Mutating an antibody Fv against a Thermococcaceae DUF3783 protein

A proline sits in a loop of the target, a DUF3783 domain-containing protein from Thermococcaceae, and side chains from both halves of the starting antibody Fv gather around it. Every structure and ranking here is a computer model's prediction of the interface, and none comes from a laboratory measurement.

Target sequence: MGKILLIGFSREEYKELKQLLKHELVCVPEYCKDWTVGSIVERKNLEGRCDWHLRKFIIMHNLTNEEIKNVIKLVKPRFKDVIFATTTPTSLTWRLEDLLQELIREDEYFKRRRFAKGPFLDIKF

Starting design: VH: QVQLVQSGAEVKKPGASVKVSCKASGYTFTNGLMNWMRQAPGQGLEWMGWIILHISKPTYADKFQGRVTFTLDTSISTAYMELSRLRSDDTAVYYCARFVLDPKTLEFTSIWGQGTLVTVSS VL: DVVMTQSPLSLPVTLGQPASISCRSSQSFIELNGSQELHWYLQKPGQSPQLLIYEISNRASGVPDRFSGSGSGTDFTLKISRVEAEDVGVYYCMQMLWNGATFGQGTKLEIK

Structure prediction before any mutation:
């Protein structure tokens, strides 16, 4: 069953996302920044706020291509500058902080080359 | 400098189980994926599954689901693969392999054990 | 289940000539982080596999620059610009996904 990890969202924004998305939403607290991504996706209950980061991240775990496209379609019009990502086999072994740093670096790279907001998505439509 | 040293060759009868060990040396046994593959004589590589080392969370290839179990003993930096209800077509060289993508350099590395021959004969 | 299909399965090549091996994935999947975990291995006779190319096009440490990888989506290619005797063996593509990995069938490269 797929999960969506949220970082950079206020409590009100989290509630809006719960109404918008059908998947399990995980508000990832700051104490998880040193955890591996795999540890975070395997935890059943995390406590705390996920608004501790200035950037907004939506990290999708175990979603189909169709589900990924739908999440982006629903979220992108409502929230500016969201970094969308999926977990990979090796990123599941990374510390969350390392993944977030890589996502920020990748987002900055694509903005410079494309002169566009948001990360370049490798989605074929 | 990670090295993976596997247990020695085994001969088993159909219906038995085999447990192959894979001992890591050279540093901590806490992060990354430990993969298990096999290769029947004259055949290609076949992925059996992996275990996420930090959380001991296994994923098994569909073909082996229900027959294979991956476990860890982190106190001695050793991973185990146990295959049950052996058949003659389980005769193969079994490999453990550690795959790591460095989050800083983005360099992928792949460290393989020497292989363990398991022969299943009636 | 993802299936990786390699072509050709047998590749006799004259020394010094180029070689090309293709790999096709049965599924296109979305890589939002800008890379796909598609890797190439060489298994020389009597040895464990060794990494040649990772994430489509990156040469592993110590791999000669005559090896190159390319591709995207579902279609990937390994090229050897000039085959040397030490290149003999079986080449595998391998794709890693969040829920597992799959090897291609292998391409046996031999010197004519």
């Amino acid at each position: 069953m797929g999960k969506i990890l949220l970082i950079g969202f206020s409590r009100e924004e989290y509630k809006e996302l719960k109404q918008l998305l059908k998947h399990e939403l995980v508000c990832v607290p700051e104490y998880c920044k040193d955890w591996t991504v795999g540890s975070i996706v395997e935890r059943k209950n995390l406590e705390g706020r996920c608004d501790w980061h200035l950037r907004k991240f939506i990290i999708m775990h175990n979603l189909t291509n169709e589900e990924i496209k739908n999440v982006i379609k629903l979220v992108k019009p409502r929230f500016k500058d969201v970094i969308f990502a999926t977990t990979t086999p090796t990123s599941l072994t990374w510390r969350l902080e390392d993944l977030l740093q890589e996502l920020i670096r990748e987002d900055e790279y694509f903005k410079r080359r494309r002169f566009a907001k948001g990360p370049f998505l490798d989605i074929k439509f | 400098q990670v090295q993976l040293v596997q247990s020695g060759a085994e001969v088993k009868k159909p219906g038995a189980s085999v447990k192959v060990s894979c001992k890591a040396s050279g540093y901590t046994f806490t992060n990354g994926l430990m993969n298990w593959m096999r290769q029947a004589p004259g055949q290609g590589l076949e992925w059996m599954g992996w275990i996420i080392l930090h959380i001991s969370k296994p994923t098994y290839a569909d073909k082996f689901q229900g027959r294979v179990t991956f476990t860890l003993d982190t106190s001695i930096s050793t991973a185990y693969m146990e295959l049950s209800r052996l058949r003659s077509d389980d005769t193969a060289v079994y490999y453990c392999a550690r795959f790591v993508l460095d989050p800083k350099t983005l360099e992928f590395t792949s460290i393989w054990g020497q292989g363990t021959l398991v022969t299943v004969s009636s | 289940d993802v299936v990786m299909t390699q072509s050709p399965l047998s590749l006799p090549v004259t020394l010094g000539q180029p070689a090309s091996i293709s790999c096709r994935s049965s599924q296109s999947f979305i890589e939002l982080n800008g890379s796909q975990e598609l890797h190439w291995y060489l298994q020389k006779p009597g040895q464990s596999p060794q990494l040649l190319i990772y994430e489509i096009s990156n040469r592993a440490s110590g791999v000669p620059d005559r090896f190159s990888g390319s591709g995207s989506g579902t279609d990937f290619t390994l090229k050897i610009s000039r085959v040397e005797a030490e290149d003999v063996g079986v080449y595998y593509c391998m794709q890693m996904l969040w829920n597992g990995a799959t090897f291609g069938q292998g391409t046996k490269l031999e010197i004519k």

HC and LC mark the antibody's heavy and light chains, and residues with neither label belong to the target. Numbering runs sequentially along each chain. Each candidate is made from, and compared with, the baseline, meaning the best design so far.

The first candidate mutates LC methionine 96 to tyrosine in CDR-L3, where the methionine lies against target Pro89. It ranks far lower. No reliable binding arrangement is predicted, so the cause must be inferred: a rigid ring may not fit where a flexible chain does.

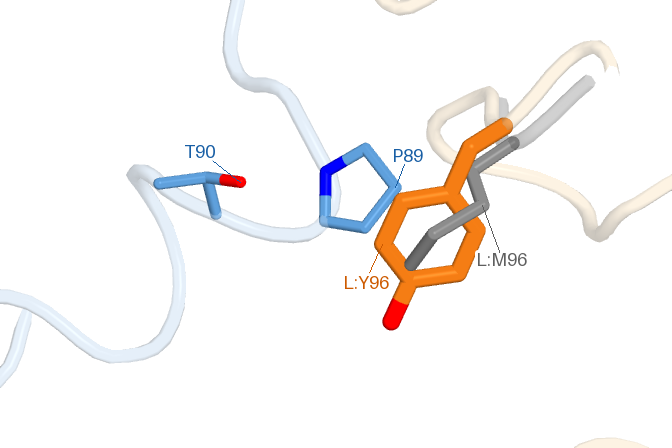
LC methionine 96 to tyrosine beside target Pro89 and Thr90, with the old side chain gray, the new one orange and target residues blue. These views use one predicted model apiece and draw its polar contacts as dashes; only those that persist from model to model count as bonds in the text.

In CDR-H2, HC isoleucine 55 to asparagine replaces a residue resting on Gly38 and Ser39 of a target helix. This candidate ranks far lower and cannot be placed with confidence. Glycine leaves the helix backbone exposed, and a hydrophobic side chain probably covers it better than a polar amide.

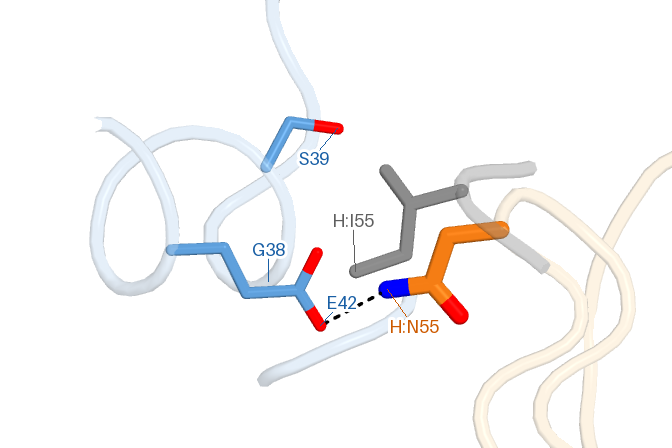
HC isoleucine 55 to asparagine, with target Gly38, Ser39 and Glu42.

The next candidate pairs HC leucine 33 to asparagine with LC glutamate 37 to threonine. The CDR-H1 leucine touches Pro89 and Thr93, while the CDR-L1 glutamate touches Pro89 and Thr90 and hydrogen bonds to the latter's side chain and backbone. The pair ranks lower, and its placement is uncertain. Lost hydrophobic cover, a threonine too short to keep those bonds, or both could be responsible.

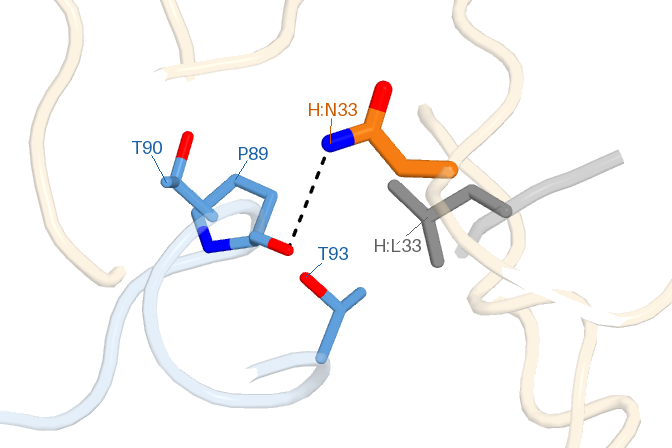
HC leucine 33 to asparagine, with target Pro89, Thr90 and Thr93.

LC leucine 32 to phenylalanine enlarges a CDR-L1 residue lying against helix residue Ile72 and the target strand of Phe84, Ala85 and Thr86. The ranking is about the same. The ring keeps Ala85 but trades the others for Thr88, Ser91, Trp94, Leu99 and Leu103, and LC Ile30 loses Lys69. Gains and losses may cancel, and the leucine stays.

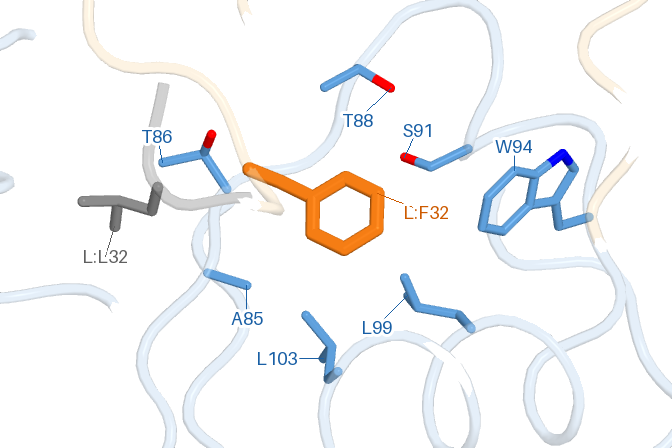
LC leucine 32 to phenylalanine among target Ala85, Thr88, Trp94 and Leu103.

Two mutations then arrive together, HC tryptophan 50 to tyrosine in CDR-H2 and LC leucine 97 to valine in CDR-L3. The tryptophan presses on Pro89, which the leucine only grazes. The candidate ranks far lower, with no dependable structure to inspect. A smaller ring may cover the proline less well, but the valine's share cannot be separated out.

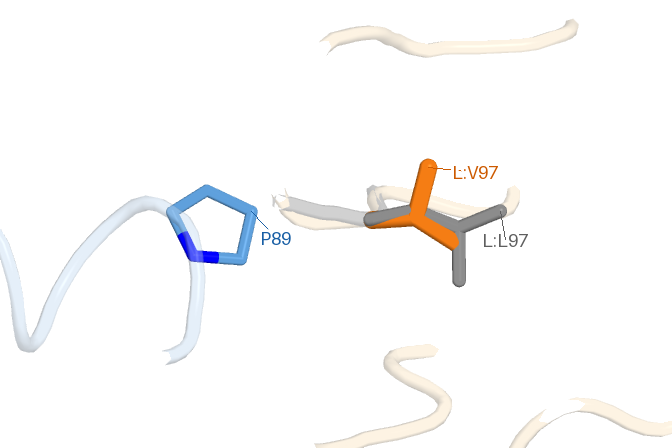
LC leucine 97 to valine near target Pro89, with the variant laid onto the baseline's pose.

HC leucine 101 to lysine alters a CDR-H3 residue that lies against Thr90 and Trp94 and hydrogen bonds to Trp94 through its own backbone. It ranks far higher and becomes the baseline. Lysine keeps the same contacts, plausibly because its long hydrocarbon stem can stand in for leucine. Elsewhere, LC Asn33 gains contact with Ala85 and a hydrogen bond to the Thr86 backbone. That may help, but the lysine's own contacts do not explain so large a gain.

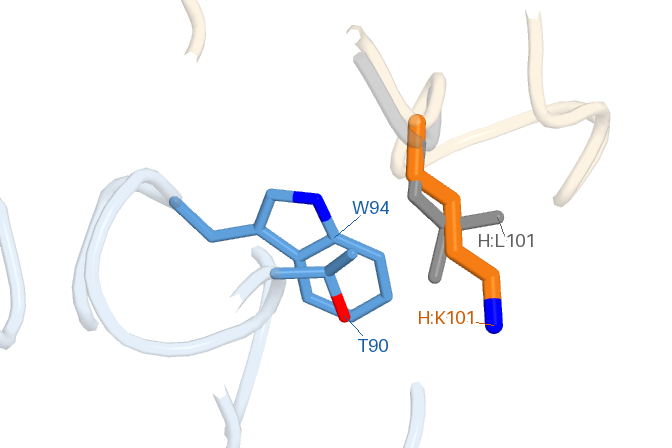
HC leucine 101 to lysine, with target Thr90 and Trp94.

With the lysine in place, LC leucine 32 to valine shortens the side chain that meets Ile72 and the target strand. The candidate ranks roughly level and is not kept. Valine loses Ile72 but stays on the strand, its backbone hydrogen bonding to Thr86. LC Asn33 swaps its bond to the Thr86 backbone for one to that of Phe84 and leaves Leu103, while LC Gly34 loses its bond to Glu106. The loop seems to resettle without net benefit.

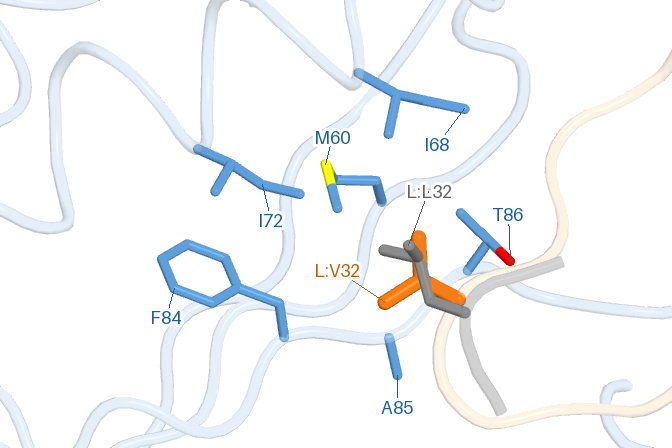
LC leucine 32 to valine, with target Ile72, Phe84, Ala85 and Thr86.

In CDR-L3, LC tryptophan 98 to valine removes a large ring that touches His61, Asn62 and Thr88. The result ranks higher, and the valine is carried forward. It keeps Asn62 and Thr88, gives up His61 and reaches Thr87 and Leu92. A compact side chain may sit more easily against these target loops.

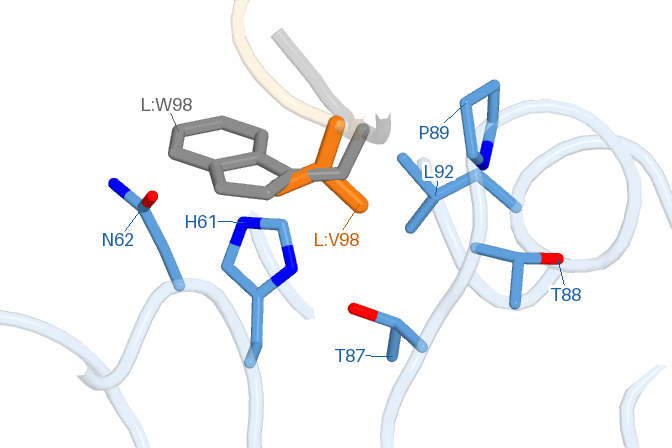
LC tryptophan 98 to valine among target His61, Asn62, Thr87, Thr88 and Leu92.

Next door, LC leucine 97 to glycine deletes the side chain of a residue that just brushes Pro89. This ranks lower. The faint contact persists, LC Glu37 gains Thr88, and LC Asn99 gains a hydrogen bond to Asn62, so the contacts do not account for the drop. Glycine may make the loop too flexible.

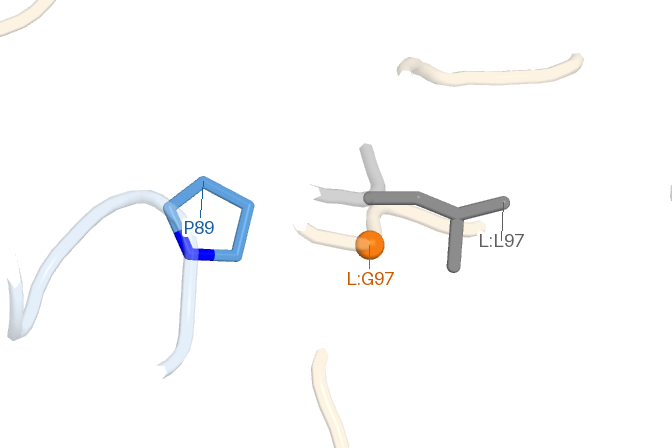
LC leucine 97 to glycine beside target Pro89.

Another candidate combines HC leucine 106 to glycine with LC asparagine 99 to aspartate. The CDR-H3 leucine leans on Trp94 and Glu102, and the CDR-L3 asparagine scarcely reaches Asn62. Together they rank lower. Neither new residue holds a consistent contact, and LC Leu32 loses Phe84. Uncovering Trp94 is a plausible cost, though the added charge may also matter.

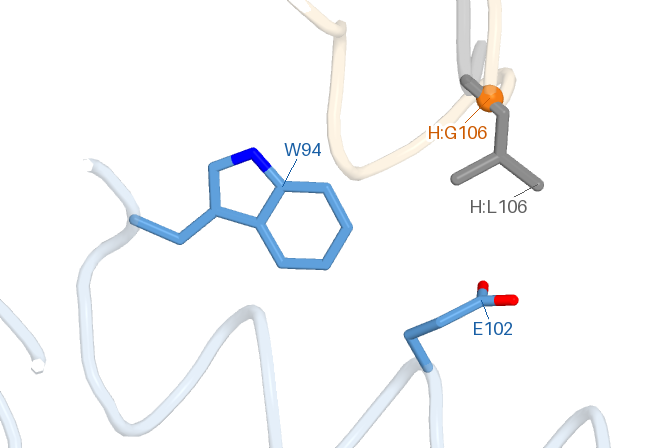
HC leucine 106 to glycine, with target Trp94 and Glu102.

HC histidine 54 to aspartate comes with LC glutamate 31 to glutamine. The CDR-H2 histidine rests on loop residue Thr36, and the CDR-L1 glutamate lightly touches Thr86. The candidate ranks higher, so both mutations join the baseline. Aspartate stays on Thr36 and adds a hydrogen bond, as suits a carboxylate near a hydroxyl, while glutamine settles against Thr88. Either or both could supply the gain.

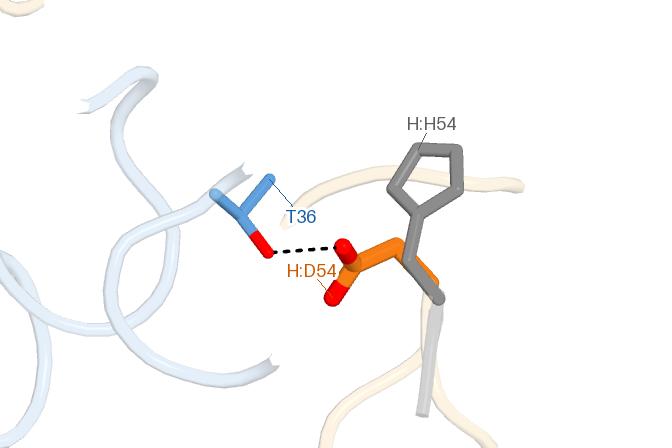
HC histidine 54 to aspartate beside target Thr36.

HC serine 56 to alanine changes a CDR-H2 position with no lasting hold on the target. The ranking hardly moves, and the serine stays. Alanine finds no stable partner either, suggesting that the hydroxyl matters little to this interface.

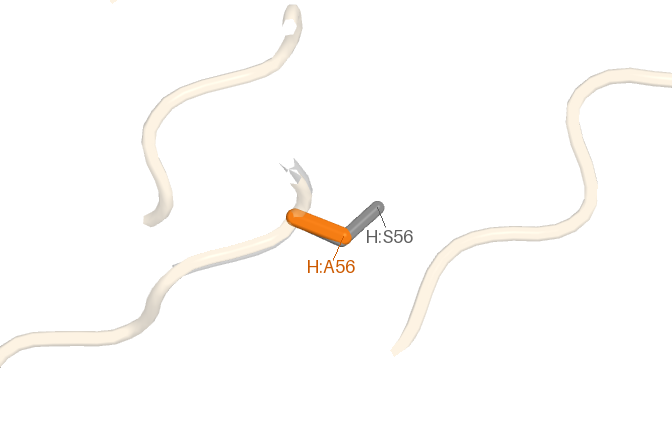
HC serine 56 to alanine, with no target residue close enough to draw.

HC lysine 101 to tyrosine is tried with LC glutamate 37 to tyrosine. The lysine lies on Thr90 and Trp94, with its backbone bond to the latter, and the glutamate now hydrogen bonds to Thr88 and Thr90 on either side of Pro89. This candidate ranks far lower and yields no trustworthy arrangement. The rings may crowd the loop or disrupt its hydrogen bonds, but neither mutation can be blamed alone.

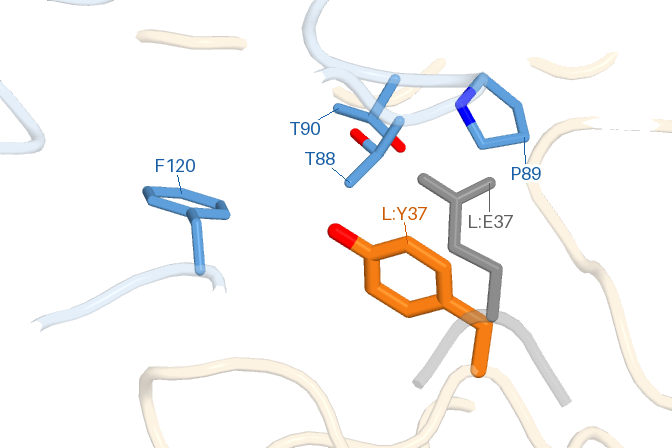
LC glutamate 37 to tyrosine, with target Thr88, Pro89, Thr90 and Phe120.

Within CDR-L3, LC leucine 97 to glutamine accompanies LC glycine 100 to serine. The leucine skims Pro89, and the glycine has no regular contact. The pair ranks about even with the baseline and is set aside. Glutamine still skims the proline, serine finds no steady partner, and LC Asn99 gains a hydrogen bond to Asn62. Given the earlier glycine result, LC position 97 may need a side chain more for loop shape than for hydrophobic contact.

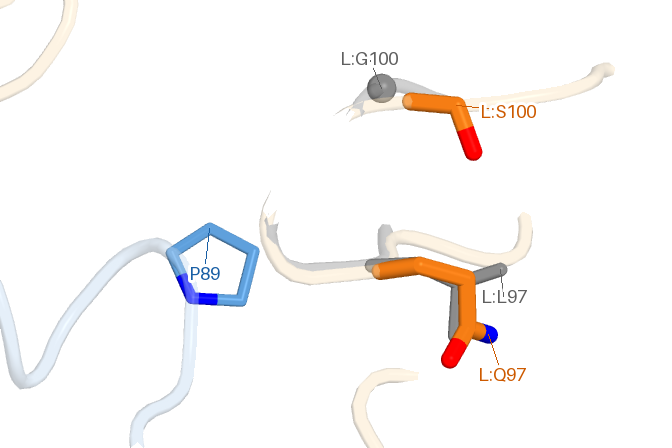
LC leucine 97 to glutamine and LC glycine 100 to serine, with target Pro89.

HC leucine 33 to tyrosine revisits the CDR-H1 residue on Pro89 and Thr93. Its rank is essentially unchanged, so the leucine remains. Tyrosine keeps both contacts and hydrogen bonds to the Pro89 backbone, but HC Phe108 loses Thr90 and LC Val98 loses Asn62. Those losses may offset the new bond.

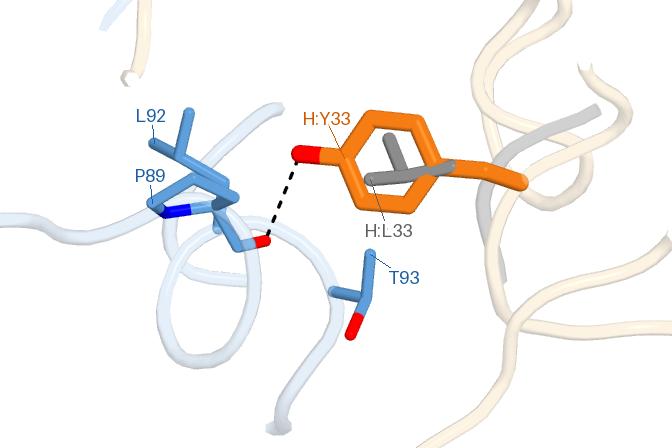
HC leucine 33 to tyrosine, with target Pro89, Leu92 and Thr93.

The best design overall carries HC leucine 101 to lysine, LC tryptophan 98 to valine, HC histidine 54 to aspartate and LC glutamate 31 to glutamine. It ranks far higher than the start, and its interface is confidently predicted.

Final design: VH: QVQLVQSGAEVKKPGASVKVSCKASGYTFTNGLMNWMRQAPGQGLEWMGWIILDISKPTYADKFQGRVTFTLDTSISTAYMELSRLRSDDTAVYYCARFVKDPKTLEFTSIWGQGTLVTVSS VL: DVVMTQSPLSLPVTLGQPASISCRSSQSFIQLNGSQELHWYLQKPGQSPQLLIYEISNRASGVPDRFSGSGSGTDFTLKISRVEAEDVGVYYCMQMLVNGATFGQGTKLEIK

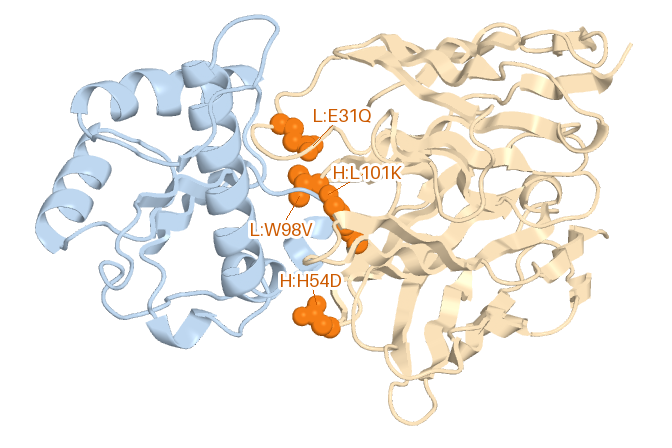
The final complex, with the target pale blue, the antibody pale orange and side chains that differ from the start as orange spheres.

Against this target, the predictions favor surrounding Pro89 with hydrophobic side chains, here HC Leu33, HC Trp50 and LC Met96, while LC Glu37 hydrogen bonds to the flanking threonines. Near Trp94 they strongly prefer lysine to leucine at HC position 101, with HC Pro103 and HC Leu106 adding cover. They also favor hydrophobic HC Ile55 on the Gly38 helix, compact LC Val98 near Asn62, and polar HC Asp54 and LC Gln31 as a pair. LC position 32 tolerates hydrophobic side chains of different sizes.

The predictions disfavor tyrosine at LC position 96, asparagine at HC position 55 and glycine at LC position 97. Paired mutations suggest, less firmly, that a design should avoid replacing LC Glu37 or shrinking the hydrophobic cover on Pro89 and Trp94.